Mutating a minibinder against a PTS EIIA protein

The target was a PTS EIIA type-2 domain-containing protein from Spirochaetota.

Target sequence: MGTLARMVRQECVLLDVDVSAKAEILSCLIQSLYDAGYLSDTELLRRDIMAREAQASTNIGYGCAVPHAHSAALDKSLLAIARLAHPLEADTPDGQPVNLVFLLAGPRDSAGLHLKLLSKLVRLLHDADLRQALLSAADSQAICHLLLEKDT

Starting binder: GISEEAQEKLNELAQRIFEIAARGATFEEFEEEFMEFIDFVLDIFDENEDDDDEDEEAFEAIFDSALKILIVHFLNQ

A model of the two together, with the target as the first chain:
């Protein structure tokens, strides 16, 4: 199992997220981390993610956004995923709306791990077959299995 | 940290990314340069090695700057 697949939690993989703004998607993902017991200070994490997003958008194209932050709200690095019920219209480099949101958050003292995870995520999301499989996956478990299978 | 040779390669890759707007590159050309940087990061920072925080901050700064270039260059058209 690769490093990225170990960071994903099935209970924090949300399907059919039906909201109209990126901030609402992030709130859903943060809430899933709280509900699963991974953090208690949701406002600190939200503030850190929004501050990082304000420096440069993380809409990377191909229907994907990768919001990310270092935050003292977490004691380990975690990946939370949202598949949207309806594409989010946003400014993206290739003009495609966002369908998949990958939130990566972790403590500052794992900066090298954070960069490796971001780089692995970007590499995996470059694969069109994987992106299509994630969009077609039947449930959160299937998404987790796809990441496990592709993360070498 | 990383070797002097690796630092030179990082600087070369960063320079090529930072020059994207100046040369009128397409999104596909930007993507090629960015993915070369990504592959270099993955080669340098394997998942079993703890890395120097200073080196990691330098790579992260380049990653963030590349995202800014991606947005600024292609959304201001």
């Amino acid at each position: 199992m690769g490093t990225l697949a170990r960071m994903v939690r099935q209970e924090c993989v949300l399907l059919d997220v039906d909201v109209s703004a990126k901030a609402e998607i992030l709130s859903c993902l943060i809430q899933s981390l709280y509900d699963a017991g991974y953090l208690s200070d949701t406002e600190l994490l939200r503030r850190d993610i929004m501050a990082r997003e304000a420096q440069a958008s993380t809409n990377i194209g191909y229907g994907c956004a990768v919001p990310h932050a270092h935050s003292a709200a977490l004691d380990k690095s975690l990946l939370a995923i949202a598949r949207l019920a309806h594409p989010l219209e946003a400014d993206t480099p290739d003009g495609q709306p966002v369908n998949l949101v990958f939130l990566l958050a972790g403590p500052r003292d794992s900066a090298g791990l954070h960069l490796k995870l971001l780089s692995k995520l970007v590499r995996l999301l470059h694969d069109a077959d994987l992106r299509q499989a994630l969009l077609s996956a039947a449930d959160s478990q299937a998404i987790c299995h796809l990441l496990l299978e592709k993360d070498t | 940290g990383i070797s002097e040779e690796a630092q030179e390669k990082l600087n070369e890759l960063a320079q090529r990314i930072f020059e994207i707007a100046a040369r009128g590159a397409t999104f596909e050309e930007f993507e090629e340069e960015f993915m070369e940087f990504i592959d270099f990061v993955l080669d340098i920072f394997d998942e079993n090695e703890d890395d120097d925080d200073e080196d990691e901050e330098a790579f992260e700064a380049i990653f963030d700057s590349a995202l800014k270039i991606l947005i600024v260059h292609f959304l201001n058209q």

All structures and outcomes here were computed rather than measured, with binding judged by scoring the interface of each predicted complex.

The starting binder served as the first reference, and the variant E57T came out level with it by the score. Binder Glu57, in helix 3, had only grazed target Arg108, and threonine found no lasting partner. Little seemed to depend on that contact, and the mutation was not kept.

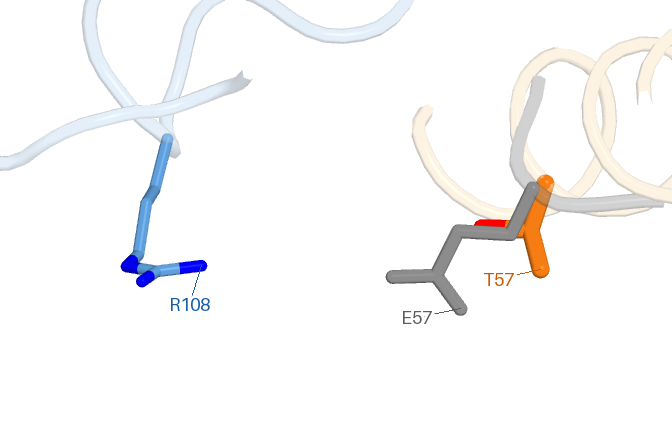
E57T near target Arg108, with the old side chain gray, the new one orange and target residues blue, as in all the close-ups. Here and below, any dashes link polar atoms that lie close in one sampled model; a bond that most other predictions lack is treated as absent in the text.

D51E left the score essentially unchanged. Neither aspartate nor the longer glutamate at this binder loop position held a contact with the target, so the reference stayed as it was.

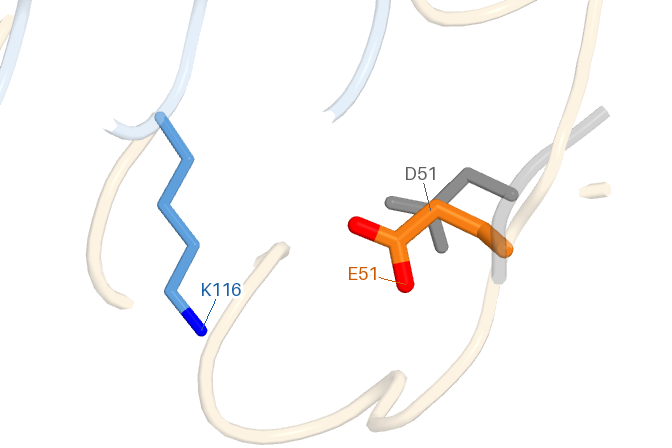
D51E with target Lys116.

In the same loop, E49P also tied with the reference and was set aside. Proline restricts the backbone, but like the glutamate before it, it had no stable partner on the target. Elsewhere, binder Met35 lost touch with target Val122, and binder Asp64 stopped packing against target Arg52, at no evident cost.

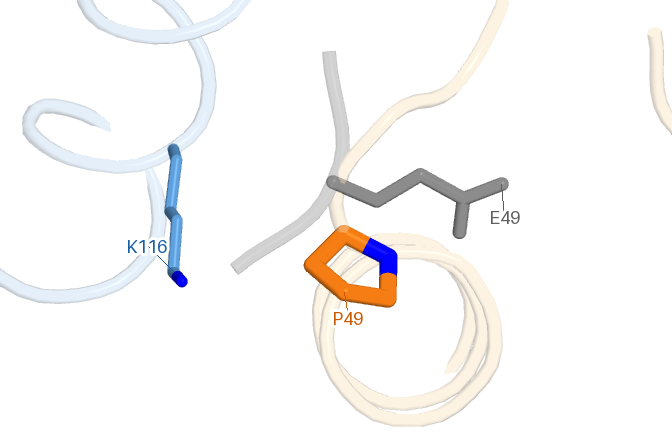
E49P with target Lys116.

The double variant I38P/F74Q was far inferior by the score and could not be placed on the target with confidence. Binder Ile38, in helix 2, had rested against target Ser119 and Val122, while binder Phe74, in helix 3, had covered target Pro93. Proline tends to break a helix, and glutamine offers less nonpolar surface than an aromatic ring. Either mutation could have caused the loss.

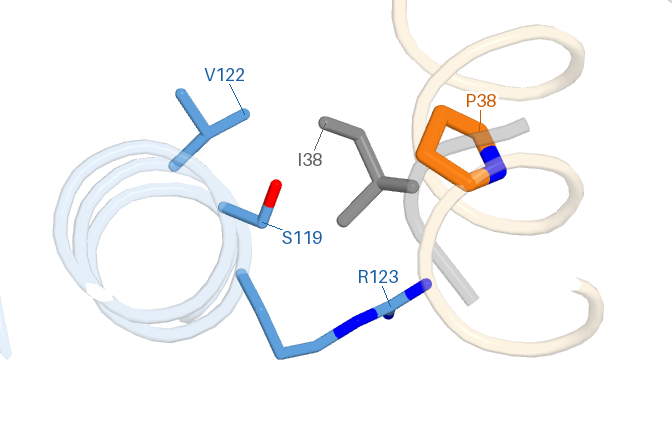
I38P laid onto the earlier design's pose, with target Ser119, Val122 and Arg123.

E60M/L70H, with both mutations in helix 3, was superior by the score and became the reference. Binder Glu60 had made a hydrogen bond to target His70, whereas the methionine packed against target His68, Leu115 and Leu118. A flexible, nonpolar side chain plausibly suited those leucines better than a charged one.

The binder's new His70 kept the packing that leucine had made on target Pro93 and added a hydrogen bond to that residue's backbone. Binder Glu56 also gained contact with target Leu115, and binder Leu67 with target Ile60. Since the two mutations arrived together, neither could take the credit alone.

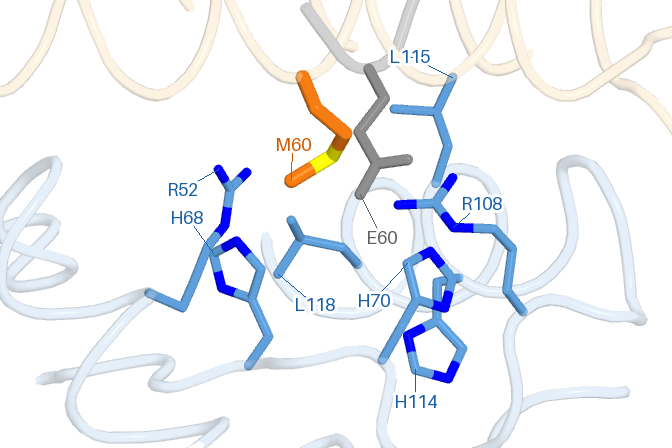
E60M with target His68, His70, Leu115 and Leu118 among the surrounding residues.

F45L scored about the same as this new reference and was not adopted. Binder Phe45, in helix 2, had leaned on target Leu115. Leucine touched both that residue and target Lys116, while binder Val41 lost contact with target Ser119. Apparently an aliphatic side chain could do the ring's job here.

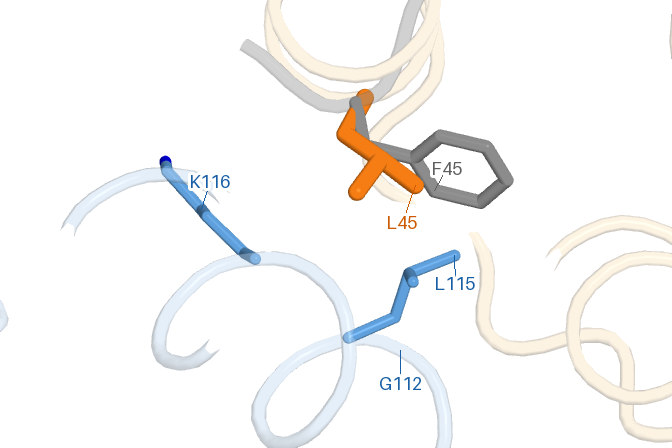
F45L with target Gly112, Leu115 and Lys116.

With L42K, the design was far inferior by the score, and no reliable binding arrangement emerged. Binder Leu42, in helix 2, had lain against target Ser119, Lys120 and Arg123. Lysine and arginine have hydrocarbon stems on which a leucine can pack. The mutation probably spoiled that fit, and it may also have brought a positive charge too close to two others.

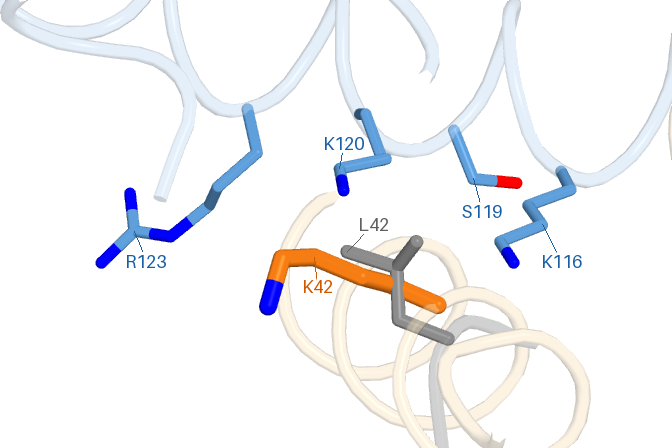
L42K with target Lys116, Ser119, Lys120 and Arg123.

M60S proved inferior by the score. Serine touched target Ala111 and hydrogen-bonded to its backbone, but the methionine's packing on target His68, Leu115 and Leu118 was gone. Binder Val41, Glu56 and Leu67 lost contacts as well. This single mutation suggested that nonpolar reach at position 60 was worth more than a hydrogen bond from a small side chain, and Met60 stayed.

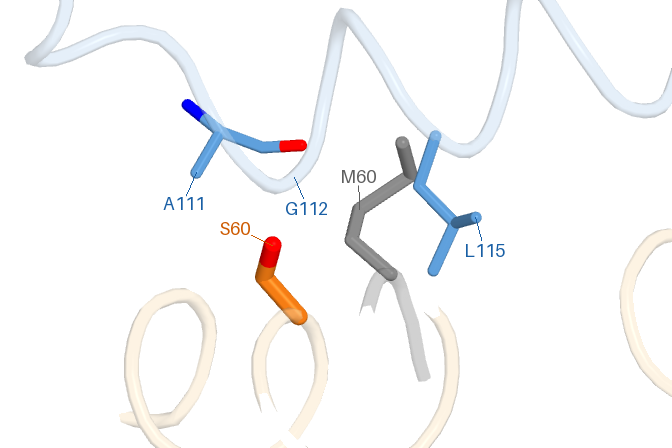
M60S with target Ala111, Gly112 and Leu115, the old binder laid onto the new pose.

The score rated D64E superior, and it took over as the reference. Binder Asp64, in helix 3, had packed against target Arg52 and formed a salt bridge with it. Glutamate kept the bridge and added a hydrogen bond to target His68, so one extra methylene apparently let the acid serve two partners.

Other contacts shifted too. Binder Phe34, His70 and Leu75 gained packing on target Val122, Ile60 and Thr92, respectively. Binder Glu31 lost its hold on target His126, and binder Met60 parted from target Leu118.

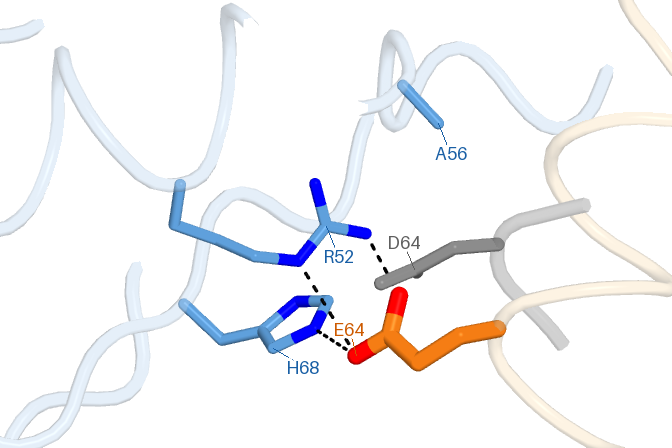
D64E with target Arg52, Ala56 and His68.

L42Q/F63V was inferior by a wide margin in the score, leaving the binder's placement uncertain. Glutamine put a polar amide where binder Leu42 had met target Ser119, Lys120 and Arg123. Valine was much smaller than binder Phe63, which had reached from helix 3 to target Leu118 and Val122. Both mutations probably removed useful packing, though their shares could not be separated.

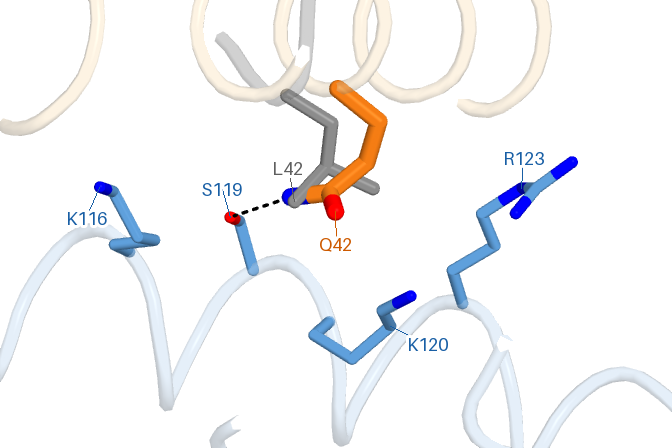
L42Q with target Lys116, Ser119, Lys120 and Arg123.

For F34E/F74L, the score was far inferior, and the prediction did not settle on a convincing complex. Binder Phe34 had sat against target Val122, and binder Phe74 against target Pro93. A charge is a poor partner for valine, and leucine lacks the flat face that stacks well on proline. Phe74 had now been replaced in two much poorer variants, but never alone, so its own importance remained open.

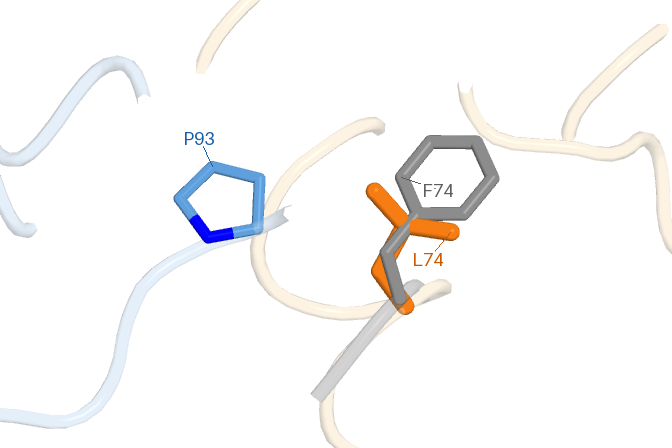
F74L with target Pro93.

V41L, in helix 2, was inferior by the score and was dropped. Binder Val41 had touched target Leu115 and Ser119, but leucine touched only Leu115. In helix 3, binder Phe63 traded target Val122 for Leu115, and binder Phe59 lost Leu115. Binder His70 gave up its packing on target Pro93 and gained a hydrogen bond to the backbone of target Ile60, while binder Glu64 gained packing on target His68. The larger side chain seemed to have nudged its neighbors into a less favorable arrangement.

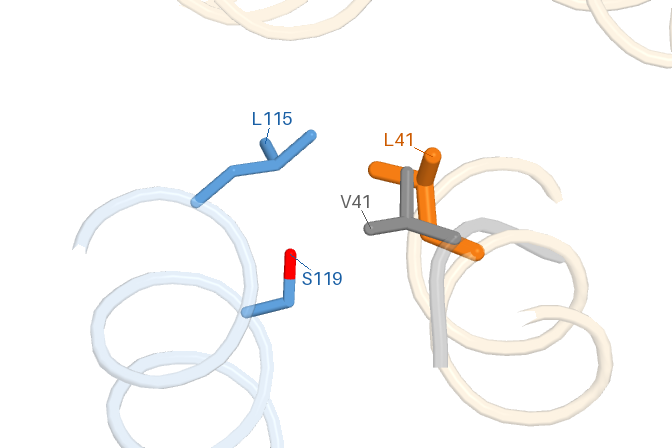
V41L with target Leu115 and Ser119.

By the score, L42I was also inferior. Isoleucine met the same target residues as leucine, namely Ser119, Lys120 and Arg123, and the only contact lost was between binder Phe34 and target Val122. The contacts alone explained little. Isoleucine branches closer to the backbone and may have fitted less well.

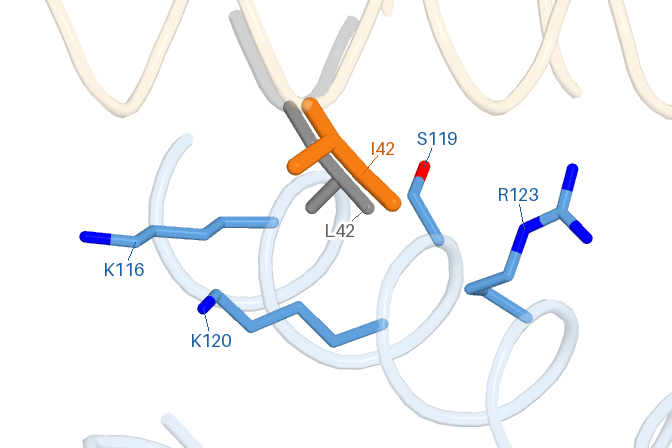
L42I with target Lys116, Ser119, Lys120 and Arg123.

L42F turned out far inferior by the score, with no trustworthy placement on the target. Phenylalanine is nonpolar too, but its ring may have been too bulky for the space by target Ser119, Lys120 and Arg123. Together, the variants at binder position 42 suggested a need for leucine's size and shape as well as its nonpolar character.

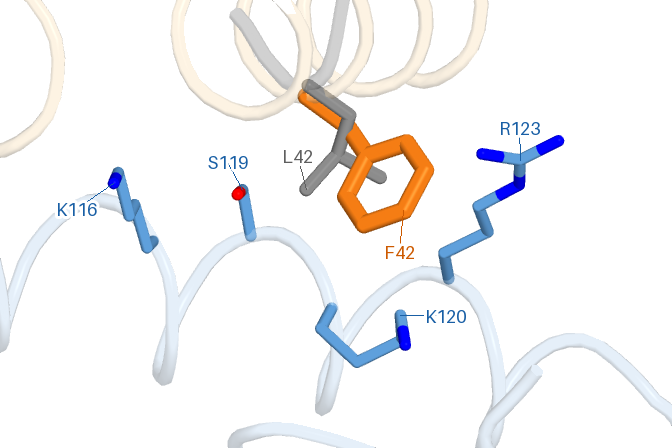
L42F with target Lys116, Ser119, Lys120 and Arg123.

The variant E64I was far inferior by the score. Isoleucine packed against target Arg52, but could make neither the glutamate's salt bridge to it nor the hydrogen bond to target His68. Binder Glu31 and Met60 regained contacts with target His126 and Leu118, while binder Phe34 and Leu75 lost theirs with target Val122 and Thr92. Compared across aspartate, glutamate and isoleucine, this position appeared to want an acid, preferably the longer one.

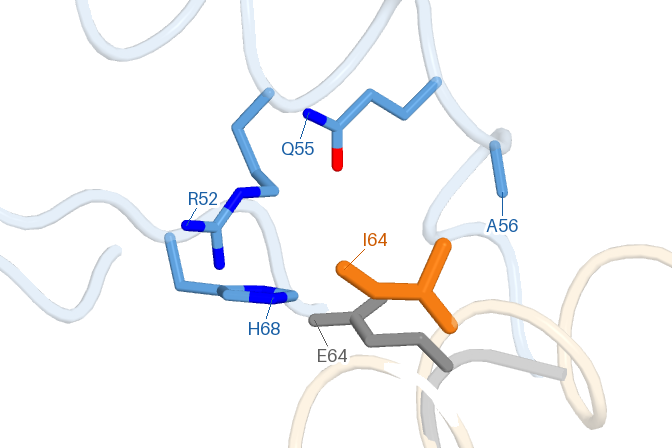
E64I with target Arg52, Gln55, Ala56 and His68.

I38H/K68Q produced a far inferior score and no dependable model of the complex. In this reference, binder Ile38 had packed against target Ser119, Val122 and Arg123, and binder Lys68, in helix 3, against target Ala56. A polar ring may have fitted poorly in the isoleucine's place, but the loss of the lysine could also have mattered.

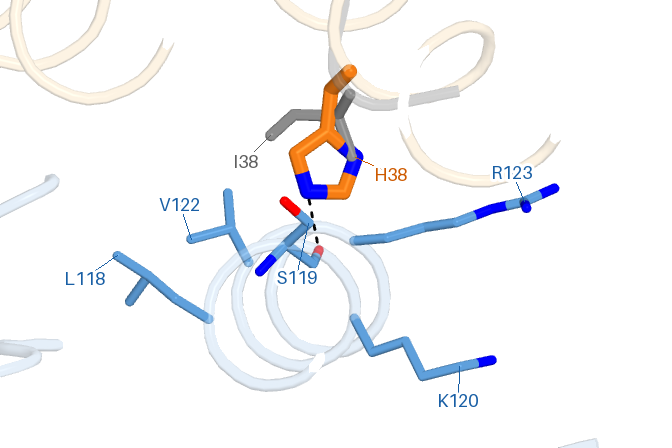
I38H with target Leu118, Ser119, Lys120, Val122 and Arg123.

Back in the binder's loop, D50A was inferior by the score and was not kept. Asp50 had no persistent target contact, and alanine merely brushed target Leu113. These contacts did not account for the decline.

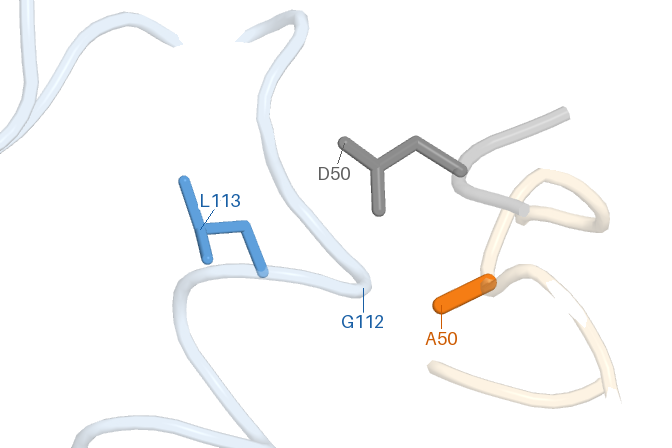
D50A with target Gly112 and Leu113.

N48Q, in that same loop, emerged superior by the score and became the reference. Binder Asn48 had been joined to target Lys116 by a backbone hydrogen bond, whereas glutamine made no sustained contact. Elsewhere, binder Phe63 gained packing on target Leu115. The benefit may have been indirect, since the contacts at position 48 did not explain it.

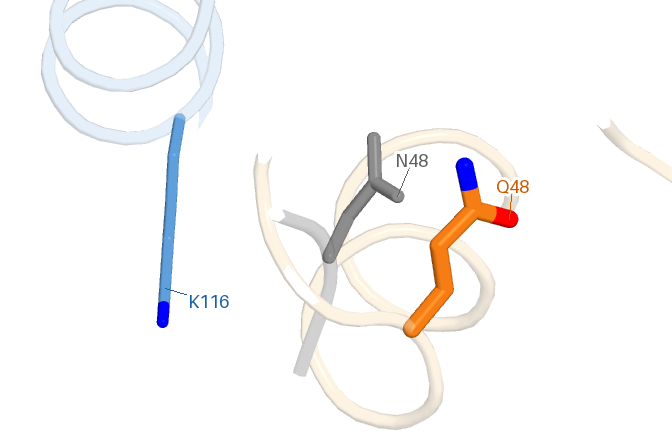
N48Q with target Lys116.

That variant was the best design overall, carrying N48Q/E60M/D64E/L70H. It was far superior to the starting binder by the score, and its interface was predicted with confidence.

Final binder: GISEEAQEKLNELAQRIFEIAARGATFEEFEEEFMEFIDFVLDIFDEQEDDDDEDEEAFMAIFESALKIHIVHFLNQ

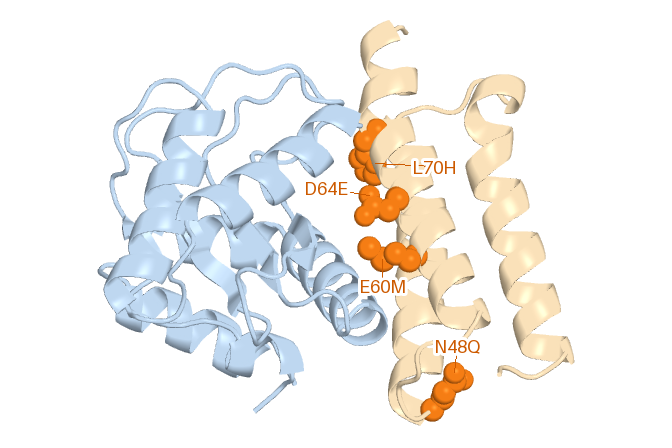
The whole final complex, with the target pale blue, the binder pale orange and the side chains that differ from the start as orange spheres.

So what did this target want from a binder? The predictions favored close, mostly nonpolar packing along the target helix bearing Leu115, Leu118, Ser119 and Val122. Binder Phe34, Ile38, Val41, Leu42 and Phe45 supplied it from helix 2, and Phe59, Met60 and Phe63 from helix 3. Single mutations supported leucine at 42, the compact valine at 41 and a long nonpolar side chain at 60, while 45 accepted either phenylalanine or leucine.

Beside that patch, the predictions favored glutamate at binder position 64, reaching both target Arg52 and His68. Binder Asp39 and Asp46 formed modelled salt bridges with target Arg123 and Lys116, and binder Phe27, His70 and Phe74 gathered around target Pro93, though none of these was tested alone. In the binder's loop, glutamine at 48 and aspartate at 50 were preferred for unclear reasons, while positions 49 and 51 tolerated the changes tried, as did 57 in helix 3.

The predictions argued against adding charge, bulk or different branching at binder position 42, enlarging 41, shrinking 60 to serine, and removing the acid at 64. With less certainty, because the evidence came from double variants, they also argued against proline or histidine at 38 and against giving up the aromatic rings at 34, 63 and 74.